# Designing a minibinder for diphthamide biosynthesis protein 4

The target is diphthamide biosynthesis protein 4 from Cimicomorpha, possibly a single domain of it.

Target sequence: MDNYYEILGCRPEAKLEELKESYHKLLLEYHPDKRTSSSEYFHKINEAWTTLRDPKERKLYDEILRQKELEEQTFLYGNYSLREMTHEPTTGMYSFPCRCGGMYNFTKKDFEEFNSYLVGCDQCSLMISVDLQT

Starting binder sequence: PFLLFNMKVRMPSLEKLLKNFEKIVLYAMQQALEESDKIVEMEIDFGTDEDGSSVMTLRFYEDEEDNQ

The predicted pose of the binder on its target:
Amino acid sequence: MDNYYEILGCRPEAKLEELKESYHKLLLEYHPDKRTSSSEYFHKINEAWTTLRDPKERKLYDEILRQKELEEQTFLYGNYSLREMTHEPTTGMYSFPCRCGGMYNFTKKDFEEFNSYLVGCDQCSLMISVDLQT
Amino acid sequence: PFLLFNMKVRMPSLEKLLKNFEKIVLYAMQQALEESDKIVEMEIDFGTDEDGSSVMTLRFYEDEEDNQ
């Protein structure tokens, strides 16, 4: 979900005048009278401005945003089942490609007798969770 | 207490594992709490696999309440 600063096309550090200028520019571009298919985005623009224009509401929003960003600083890329892994029967190796170009590699011995298994990419800091009960 | 949930975590290096330690524990705890709200103990063990990868094992235990 885009945050309010992204909706207005502004940095989180933007001064009120910068937010106001962006808001007015976007109103002119996305006003319902000008664009029949843009009414949902117009409402998002107004919601963003209504919150960020008020210093008290902006401070509350910034704290909520900061908390969400801390939660999203998770190392975990996703949760996958064993069936989604590539399995090489001759070696017993399971593998899954990382978006960075590296791989997640493991064998059946790695997850035997466990309810859950996390494995890190061999190139970057991302991890995946492998669901062992499917 | 009896074993409710365990998780194995494998990372290419100990440095990478320790950098993510808090996040791993939090994630594991969240998964265990989906199984039970009566967790009384957590055990964490560190090790190294045969290929040199760093391994962390988390075990969560549940107590059987008996008229408390």
């Amino acid at each position: 979900m885009d945050n309010y600063y992204e909706i207005l096309g502004c940095r989180p550090e933007a001064k009120l005048e910068e937010l106001k200028e962006s808001y007015h520019k976007l109103l002119l571009e996305y006003h319902p009278d000008k664009r029949t298919s843009s009414s949902e985005y117009f409402h998002k623009i107004n919601e963003a401005w209504t919150t960020l224009r008020d210093p008290k509401e902006r401070k509350l929003y910034d704290e909520i945003l900061r908390q969400k960003e801390l939660e999203e600083q998770t190392f975990l890329y996703g949760n996958y089942s064993l069936r989604e892994m590539t399995h090489e029967p001759t070696t017993g190796m399971y593998s899954f490609p990382c978006r960075c170009g590296g791989m997640y590699n493991f064998t059946k011995k790695d997850f035997e007798e466990f309810n859950s298994y996390l494995v890190g990419c061999d190139q970057c800091s991302l991890m995946i969770s492998v669901d062992l009960q499917t | 207490p009896f074993l409710l949930f365990n998780m194995k975590v494998r990372m290419p290096s100990l440095e990478k594992l320790l950098k993510n330690f808090e996040k791993i524990v939090l994630y594991a705890m969240q998964q265990a709490l989906e199984e039970s709200d009566k967790i009384v103990e957590m055990e964490i063990d560190f090790g190294t696999d045969e290929d040199g990868s760093s391994v962390m094992t988390l075990r969560f235990y549940e107590d059987e309440e008996d008229n408390q």

All structures and binding outcomes here are computed predictions, not measurements.

## Round 1: Tyr27 to Glu

Tyr27, on the binder's first helix, rests against target Phe75, Leu76 and Leu118 and hydrogen-bonds to Ser129. Mutating it to Glu is predicted to diminish binding, so the starting design remains the template.

Glu keeps only the Phe75 contact, although binder Gln31 gains a hydrogen bond to target Ser116. A carboxylate is probably a poor substitute for a ring on this hydrophobic patch.

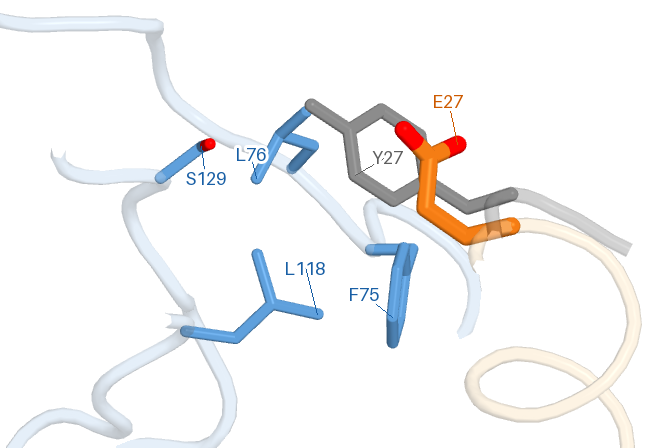
Tyr27 to Glu near target Phe75, Leu76, Leu118 and Ser129, with the old side chain gray, the new one orange and target residues blue. Each close-up shows one of several predicted models, with close polar atoms joined by dashes; only those that persist from model to model count as bonds in the text.

## Round 2: Lys16 to His

On the same helix, Lys16 touches target Ser125 and hydrogen-bonds to the backbone of Cys124. With His here, predicted affinity increases, and this variant becomes the template.

His gives up the hydrogen bond but stays against Ser125, which binder Met11 now also reaches. A shorter, mostly neutral side chain may fit this target loop better.

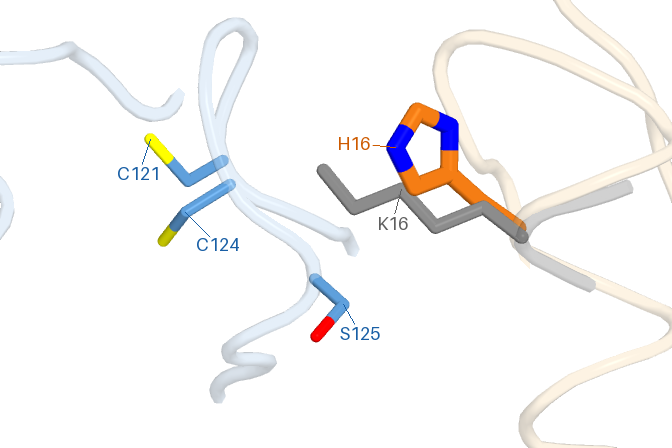
Lys16 to His beside target Cys121, Cys124 and Ser125.

## Round 3: Asp49 to Leu

Asp49, in the binder's second strand, lies near another negative charge, target Asp110. The Leu variant is less likely to bind, by the model, and is dropped.

Leu only grazes Asp110. Binder Lys8 loses its salt bridge to that residue, and binder Arg10 loses a hydrogen bond to target Tyr117. Despite the apparent repulsion, Asp49 may help position these basic side chains.

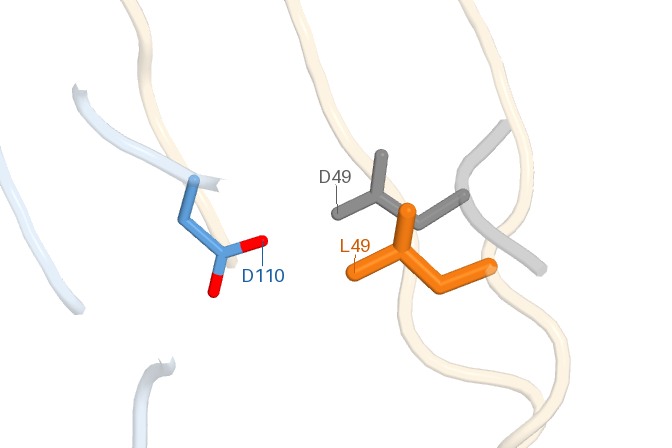
Asp49 to Leu near target Asp110.

## Round 4: His16 to Thr

The template's His16 sits against target Ser125. Thr in its place is predicted to be harmless but no improvement, so His stays.

Thr makes the same contact. The ring therefore seems dispensable, consistent with this site suiting side chains shorter and less charged than Lys.

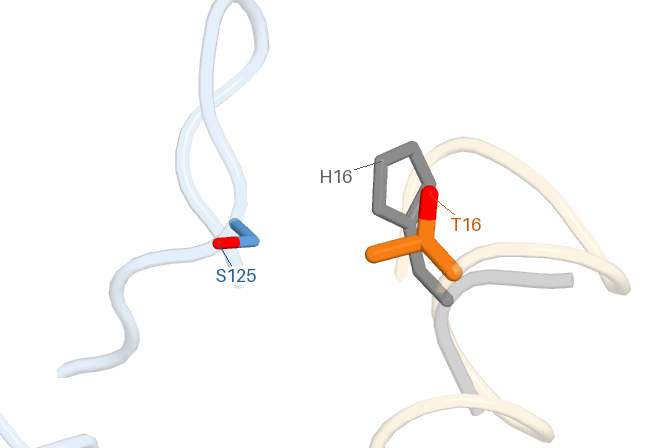
His16 to Thr beside target Ser125.

## Round 5: Ile24 to Lys

Ile24, in the binder's first helix, contacts target Phe75 and Met127. Predicted affinity decreases with Lys, and the template is unchanged.

Lys reaches both partners, but the salt bridge from binder Lys8 to target Asp110 disappears. Placing a charge between two nonpolar side chains is likely costly, even when the contacts persist.

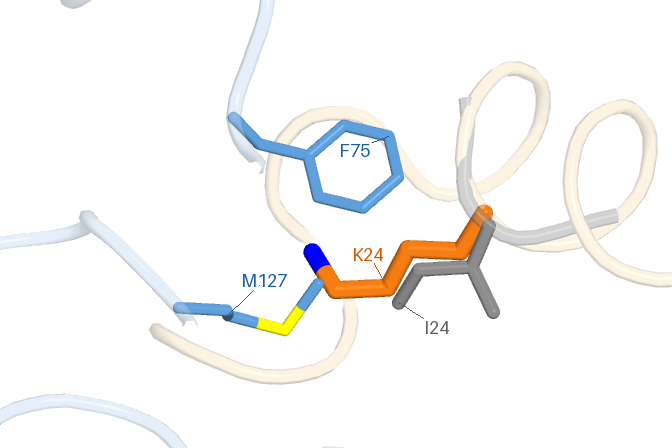
Ile24 to Lys with target Phe75 and Met127.

## Round 6: Val9 to Tyr

Val9 belongs to the binder's first strand, which pairs with a target strand, and leans on target Leu118. Tyr is predicted to diminish binding sharply and is not kept.

The ring touches target Leu118 and Met127, while binder Met11 loses Met127 and Ser125, and binder Arg10 loses its hydrogen bond to Tyr117. New contacts from binder Pro12 to Cys121 and His16 to Cys124 do not compensate. The bulky ring probably crowds out its neighbors.

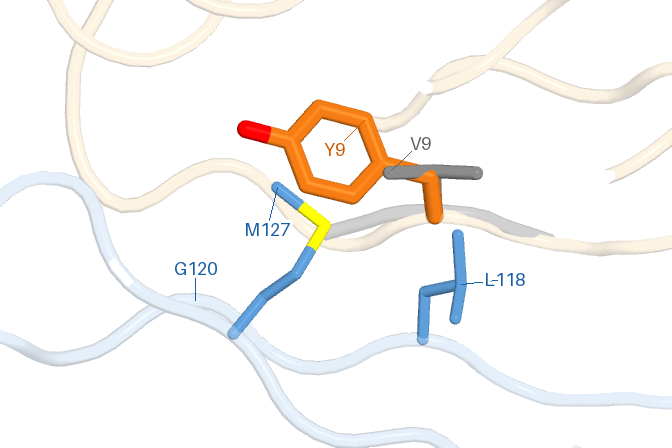
Val9 to Tyr among target Leu118, Gly120 and Met127.

## Round 7: Asp49 to Met

Binder Asp49, the acid near target Asp110, now becomes Met. This mutation is predicted to be harmful, so Asp is retained.

Like Leu, Met makes little contact with Asp110, and binder Lys8 again loses its salt bridge. The shared loss supports the idea that Asp49 organizes nearby charges.

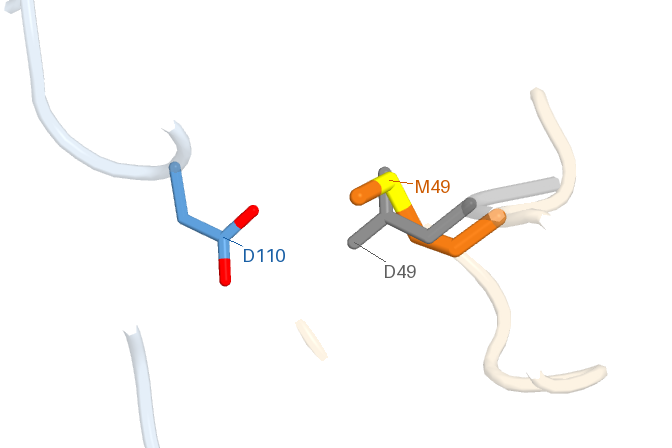
Asp49 to Met near target Asp110.

## Round 8: Tyr27 to Asp

Binder Tyr27, which covers target Phe75, Leu76 and Leu118, is mutated to Asp. The variant is far less likely to bind, by the model, and Tyr stays.

The prediction settles on no reliable binding arrangement, so new contacts cannot be assigned. Asp has the charge of Glu with less reach, and plausibly covers the hydrophobic patch even more poorly.

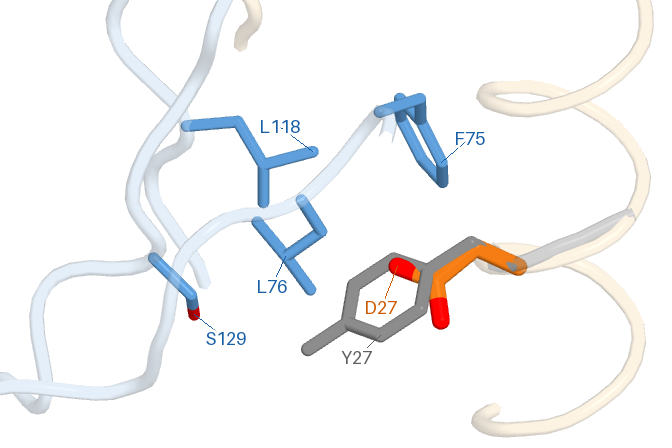
Tyr27 to Asp, overlaid on the template's pose, with target Phe75, Leu76, Leu118 and Ser129.

## Round 9: Asn20 to Met

From the binder's first helix, Asn20 touches target Met127. Changing it to Met decreases predicted affinity, and the mutation is discarded.

Met contacts target Phe75 and Ser125 instead. Binder Pro12 gains target Cys121, while binder Met11 loses Ser125. The longer side chain may compete with Met11 for space.

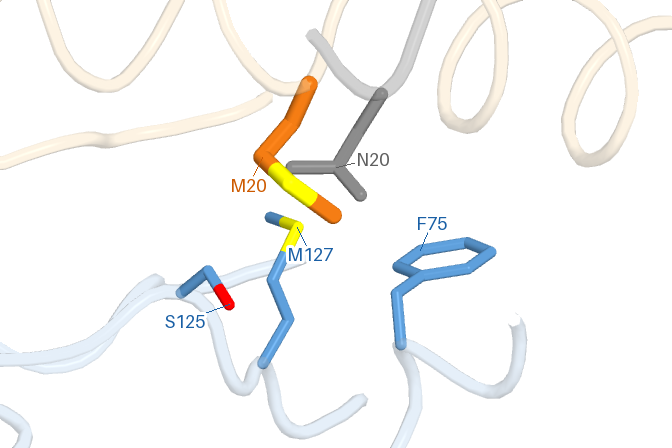
Asn20 to Met near target Phe75, Ser125 and Met127.

## Round 10: Lys23 to Trp

One helical turn along, binder Lys23 lies against target Phe75. Trp is predicted to be harmful here, so the template keeps Lys.

Trp spreads across target Phe75, Leu76 and Met127, but binder Tyr27 loses Phe75. The added hydrophobic contact seems to come at the expense of an existing anchor.

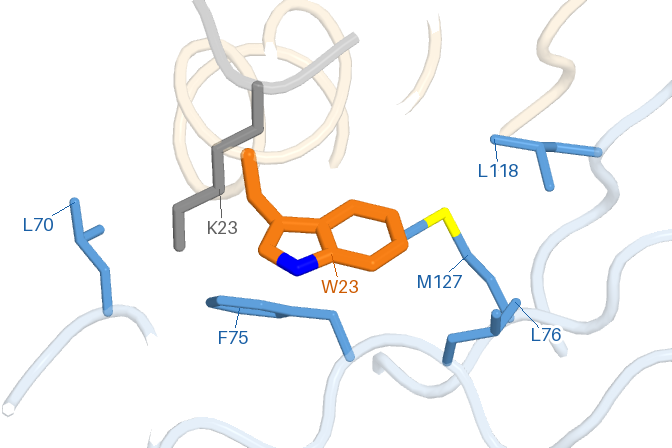
Lys23 to Trp with target Leu70, Phe75, Leu76, Leu118 and Met127.

## Round 11: Arg10 to Asn

Arg10, in the binder's first strand, hydrogen-bonds to the backbone of target Asn105, both touches and hydrogen-bonds to Tyr117, and pairs with the backbones of Leu118 and Gly120. The mutation to Asn is predicted to diminish binding and is left behind.

Asn preserves the pairing and the Tyr117 interactions but loses Asn105, probably because it is too short. Binder Met11 also slips off target Ser125.

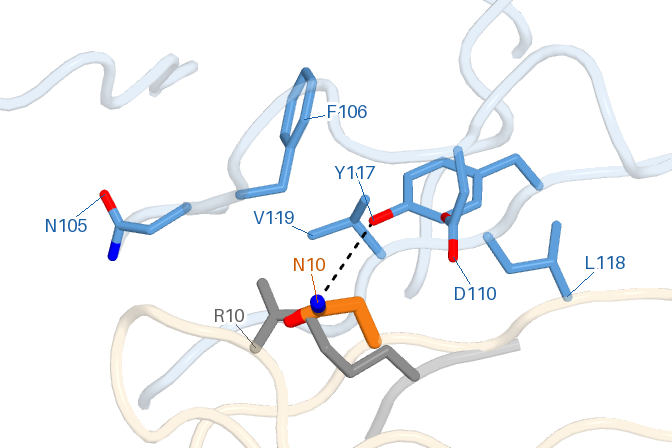
Arg10 to Asn near target Asn105, Asp110, Tyr117 and Leu118.

## Round 12: Leu26 to Glu

Leu26, in the binder's first helix, has no consistent contact with the target. Predicted affinity is essentially unchanged with Glu, and the template stands.

Glu also stays clear of the target, which likely explains why an acid is tolerated here but not next door at position 27.

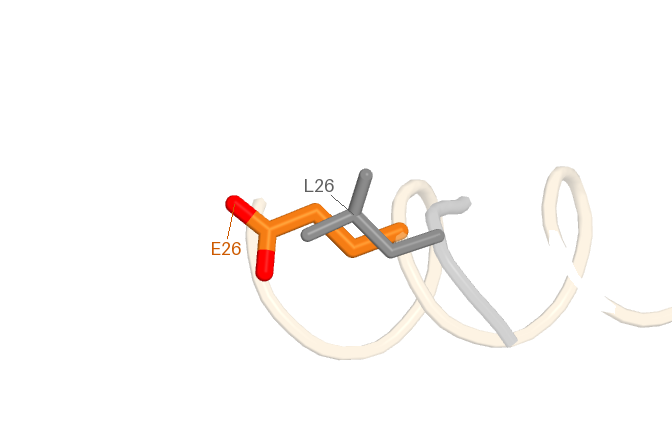
Leu26 to Glu, with no target residue close enough to draw.

## Round 13: Phe5 to Met

Early in the binder's first strand, Phe5 rests on target Asn115 and Ser116. By the model, the Met variant is less likely to bind, so Phe remains.

Met merely brushes both residues. A flat, rigid ring probably covers this spot better than a flexible chain.

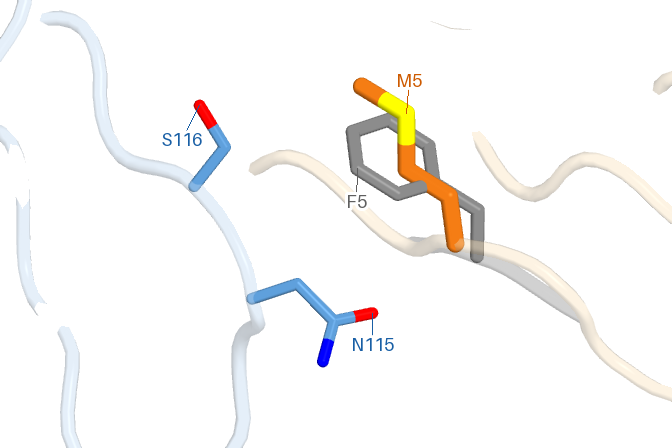
Phe5 to Met beside target Asn115 and Ser116.

## Round 14: Lys8 to Ile

Lys8, in the same strand, forms a salt bridge and a hydrogen bond with target Asp110, lies along Phe114 and Tyr117, and pairs with the backbones of Ser116 and Leu118. Predicted affinity decreases steeply with Ile, which is not adopted.

The pairing and aromatic contacts survive, but every link to Asp110 is gone. Binder Arg10 also loses target Asn105, and binder Met11 loses Ser125. Ile apparently replaces the hydrocarbon stem of Lys but cannot replace its charged tip.

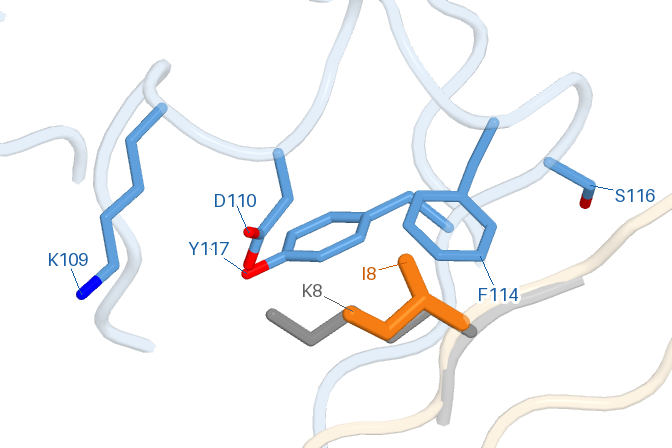
Lys8 to Ile with target Asp110, Phe114, Ser116 and Tyr117.

## Round 15: Asn6 to Gln

Asn6, also in the first strand, hydrogen-bonds to the backbones of target Glu113 and Asn115, touches Phe114, and pairs through its own backbone with Asn115 and Ser116. Gln is predicted to be very harmful, and Asn stays.

Gln loses the side-chain bond to the Asn115 backbone and the pairing with Ser116, while binder Tyr27 gains a hydrogen bond to target Asn79. One extra methylene seems enough to upset a precise fit.

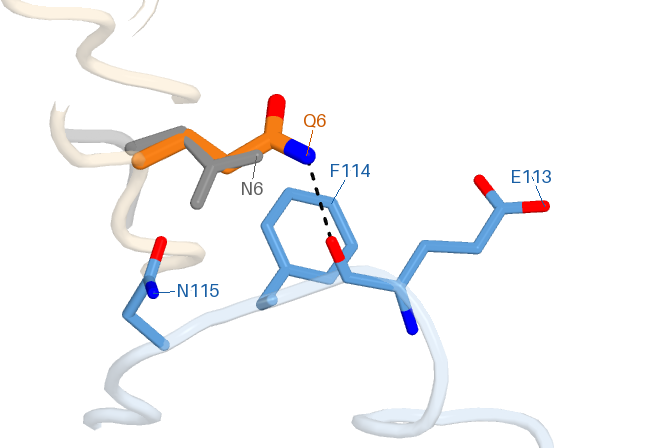
Asn6 to Gln against target Glu113, Phe114 and Asn115.

## Round 16: Ser13 to Lys

Ser13, in the loop between the binder's first strand and first helix, makes no lasting target contact. Lys is predicted to boost binding and joins His16 in the template.

Lys only skims target Asp122 and Gln123. However, binder Pro12 now meets target Gly120 and Cys121, and binder His16 hydrogen-bonds to the Cys124 backbone. Attraction toward Asp122 may draw the loop closer, although no salt bridge appears.

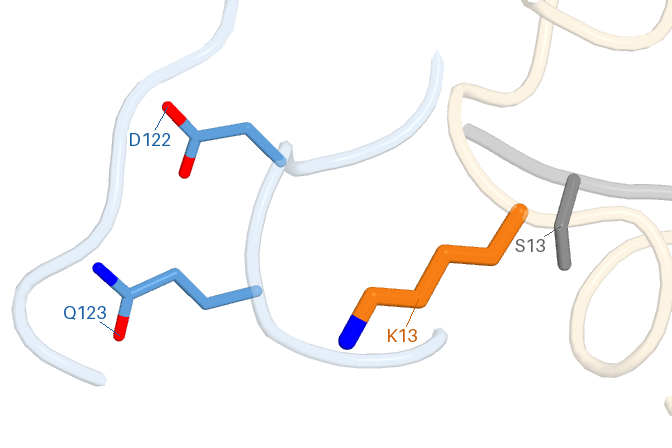
Ser13 to Lys near target Asp122 and Gln123.

## Round 17: Thr57 to Glu

Thr57, on the binder's third strand, touches target Phe114. Glu is predicted to be neither helpful nor harmful, so Thr is kept.

Glu maintains the contact, suggesting that this position has some latitude in length and charge.

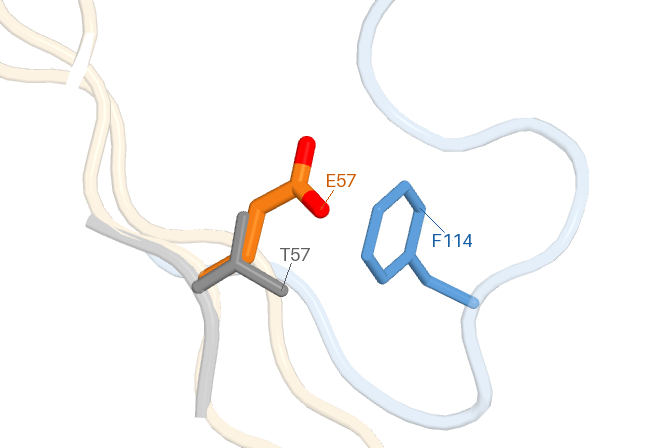
Thr57 to Glu beside target Phe114.

## Round 18: Asn6 to Tyr

Binder Asn6, with its hydrogen bonds to the backbones of target Glu113 and Asn115, now becomes Tyr. The mutation is predicted to diminish binding greatly and is not carried forward.

Tyr preserves the strand pairing and the Glu113 bond, and lies against target Glu113, Phe114 and Asn115. Binder Lys19 loses target Ser125. Like Gln, Tyr lacks the side-chain bond to the Asn115 backbone, which may require the short amide of Asn.

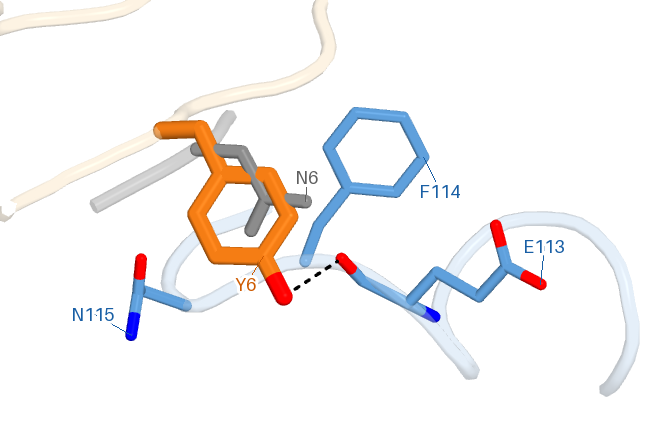
Asn6 to Tyr against target Glu113, Phe114 and Asn115.

## The resulting design

The best design comes from round 16 and carries Lys16 to His and Ser13 to Lys. Its interface is confidently modelled, and it is predicted to bind far better than the starting design.

Final binder sequence: PFLLFNMKVRMPKLEHLLKNFEKIVLYAMQQALEESDKIVEMEIDFGTDEDGSSVMTLRFYEDEEDNQ

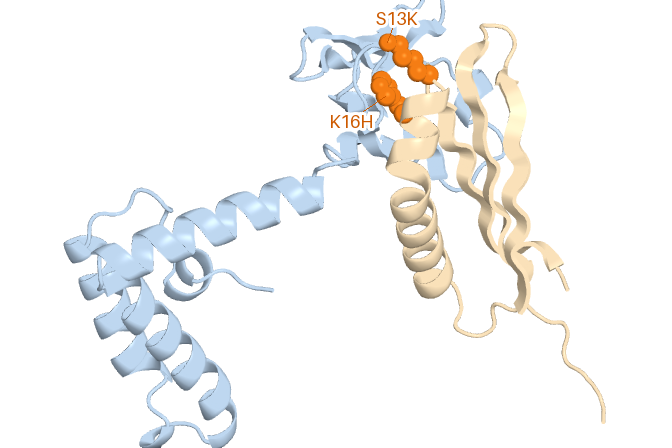
The final complex, with the target pale blue, the binder pale orange and the side chains that differ from the start as orange spheres.

## What the predictions favor

The interface is built on a binder strand paired with the target backbone from Asn115 to Gly120. Along it, the predictions favor an aromatic ring at binder position 5, Asn at 6, Lys at 8 to meet target Asp110, a compact hydrophobic residue at 9, and the long reach of Arg at 10. Binder Asp49 is worth keeping despite its proximity to target Asp110.

The binder's first helix covers the hydrophobic patch of target Phe75, Leu76, Leu118 and Met127, where Ile24 and Tyr27 are preferred. Near the target loop from Cys121 to Ser125, the predictions favor Lys at binder position 13 and a shorter, largely neutral residue such as His or Thr at 16. Positions 26 and 57 tolerate Glu.

The changes to avoid are charges at binder positions 24 and 27, larger side chains at 6, 9, 20 and 23, and nonpolar replacements at 8 and 49. Extra contacts made by one residue are not enough to raise predicted affinity when its neighbors lose theirs.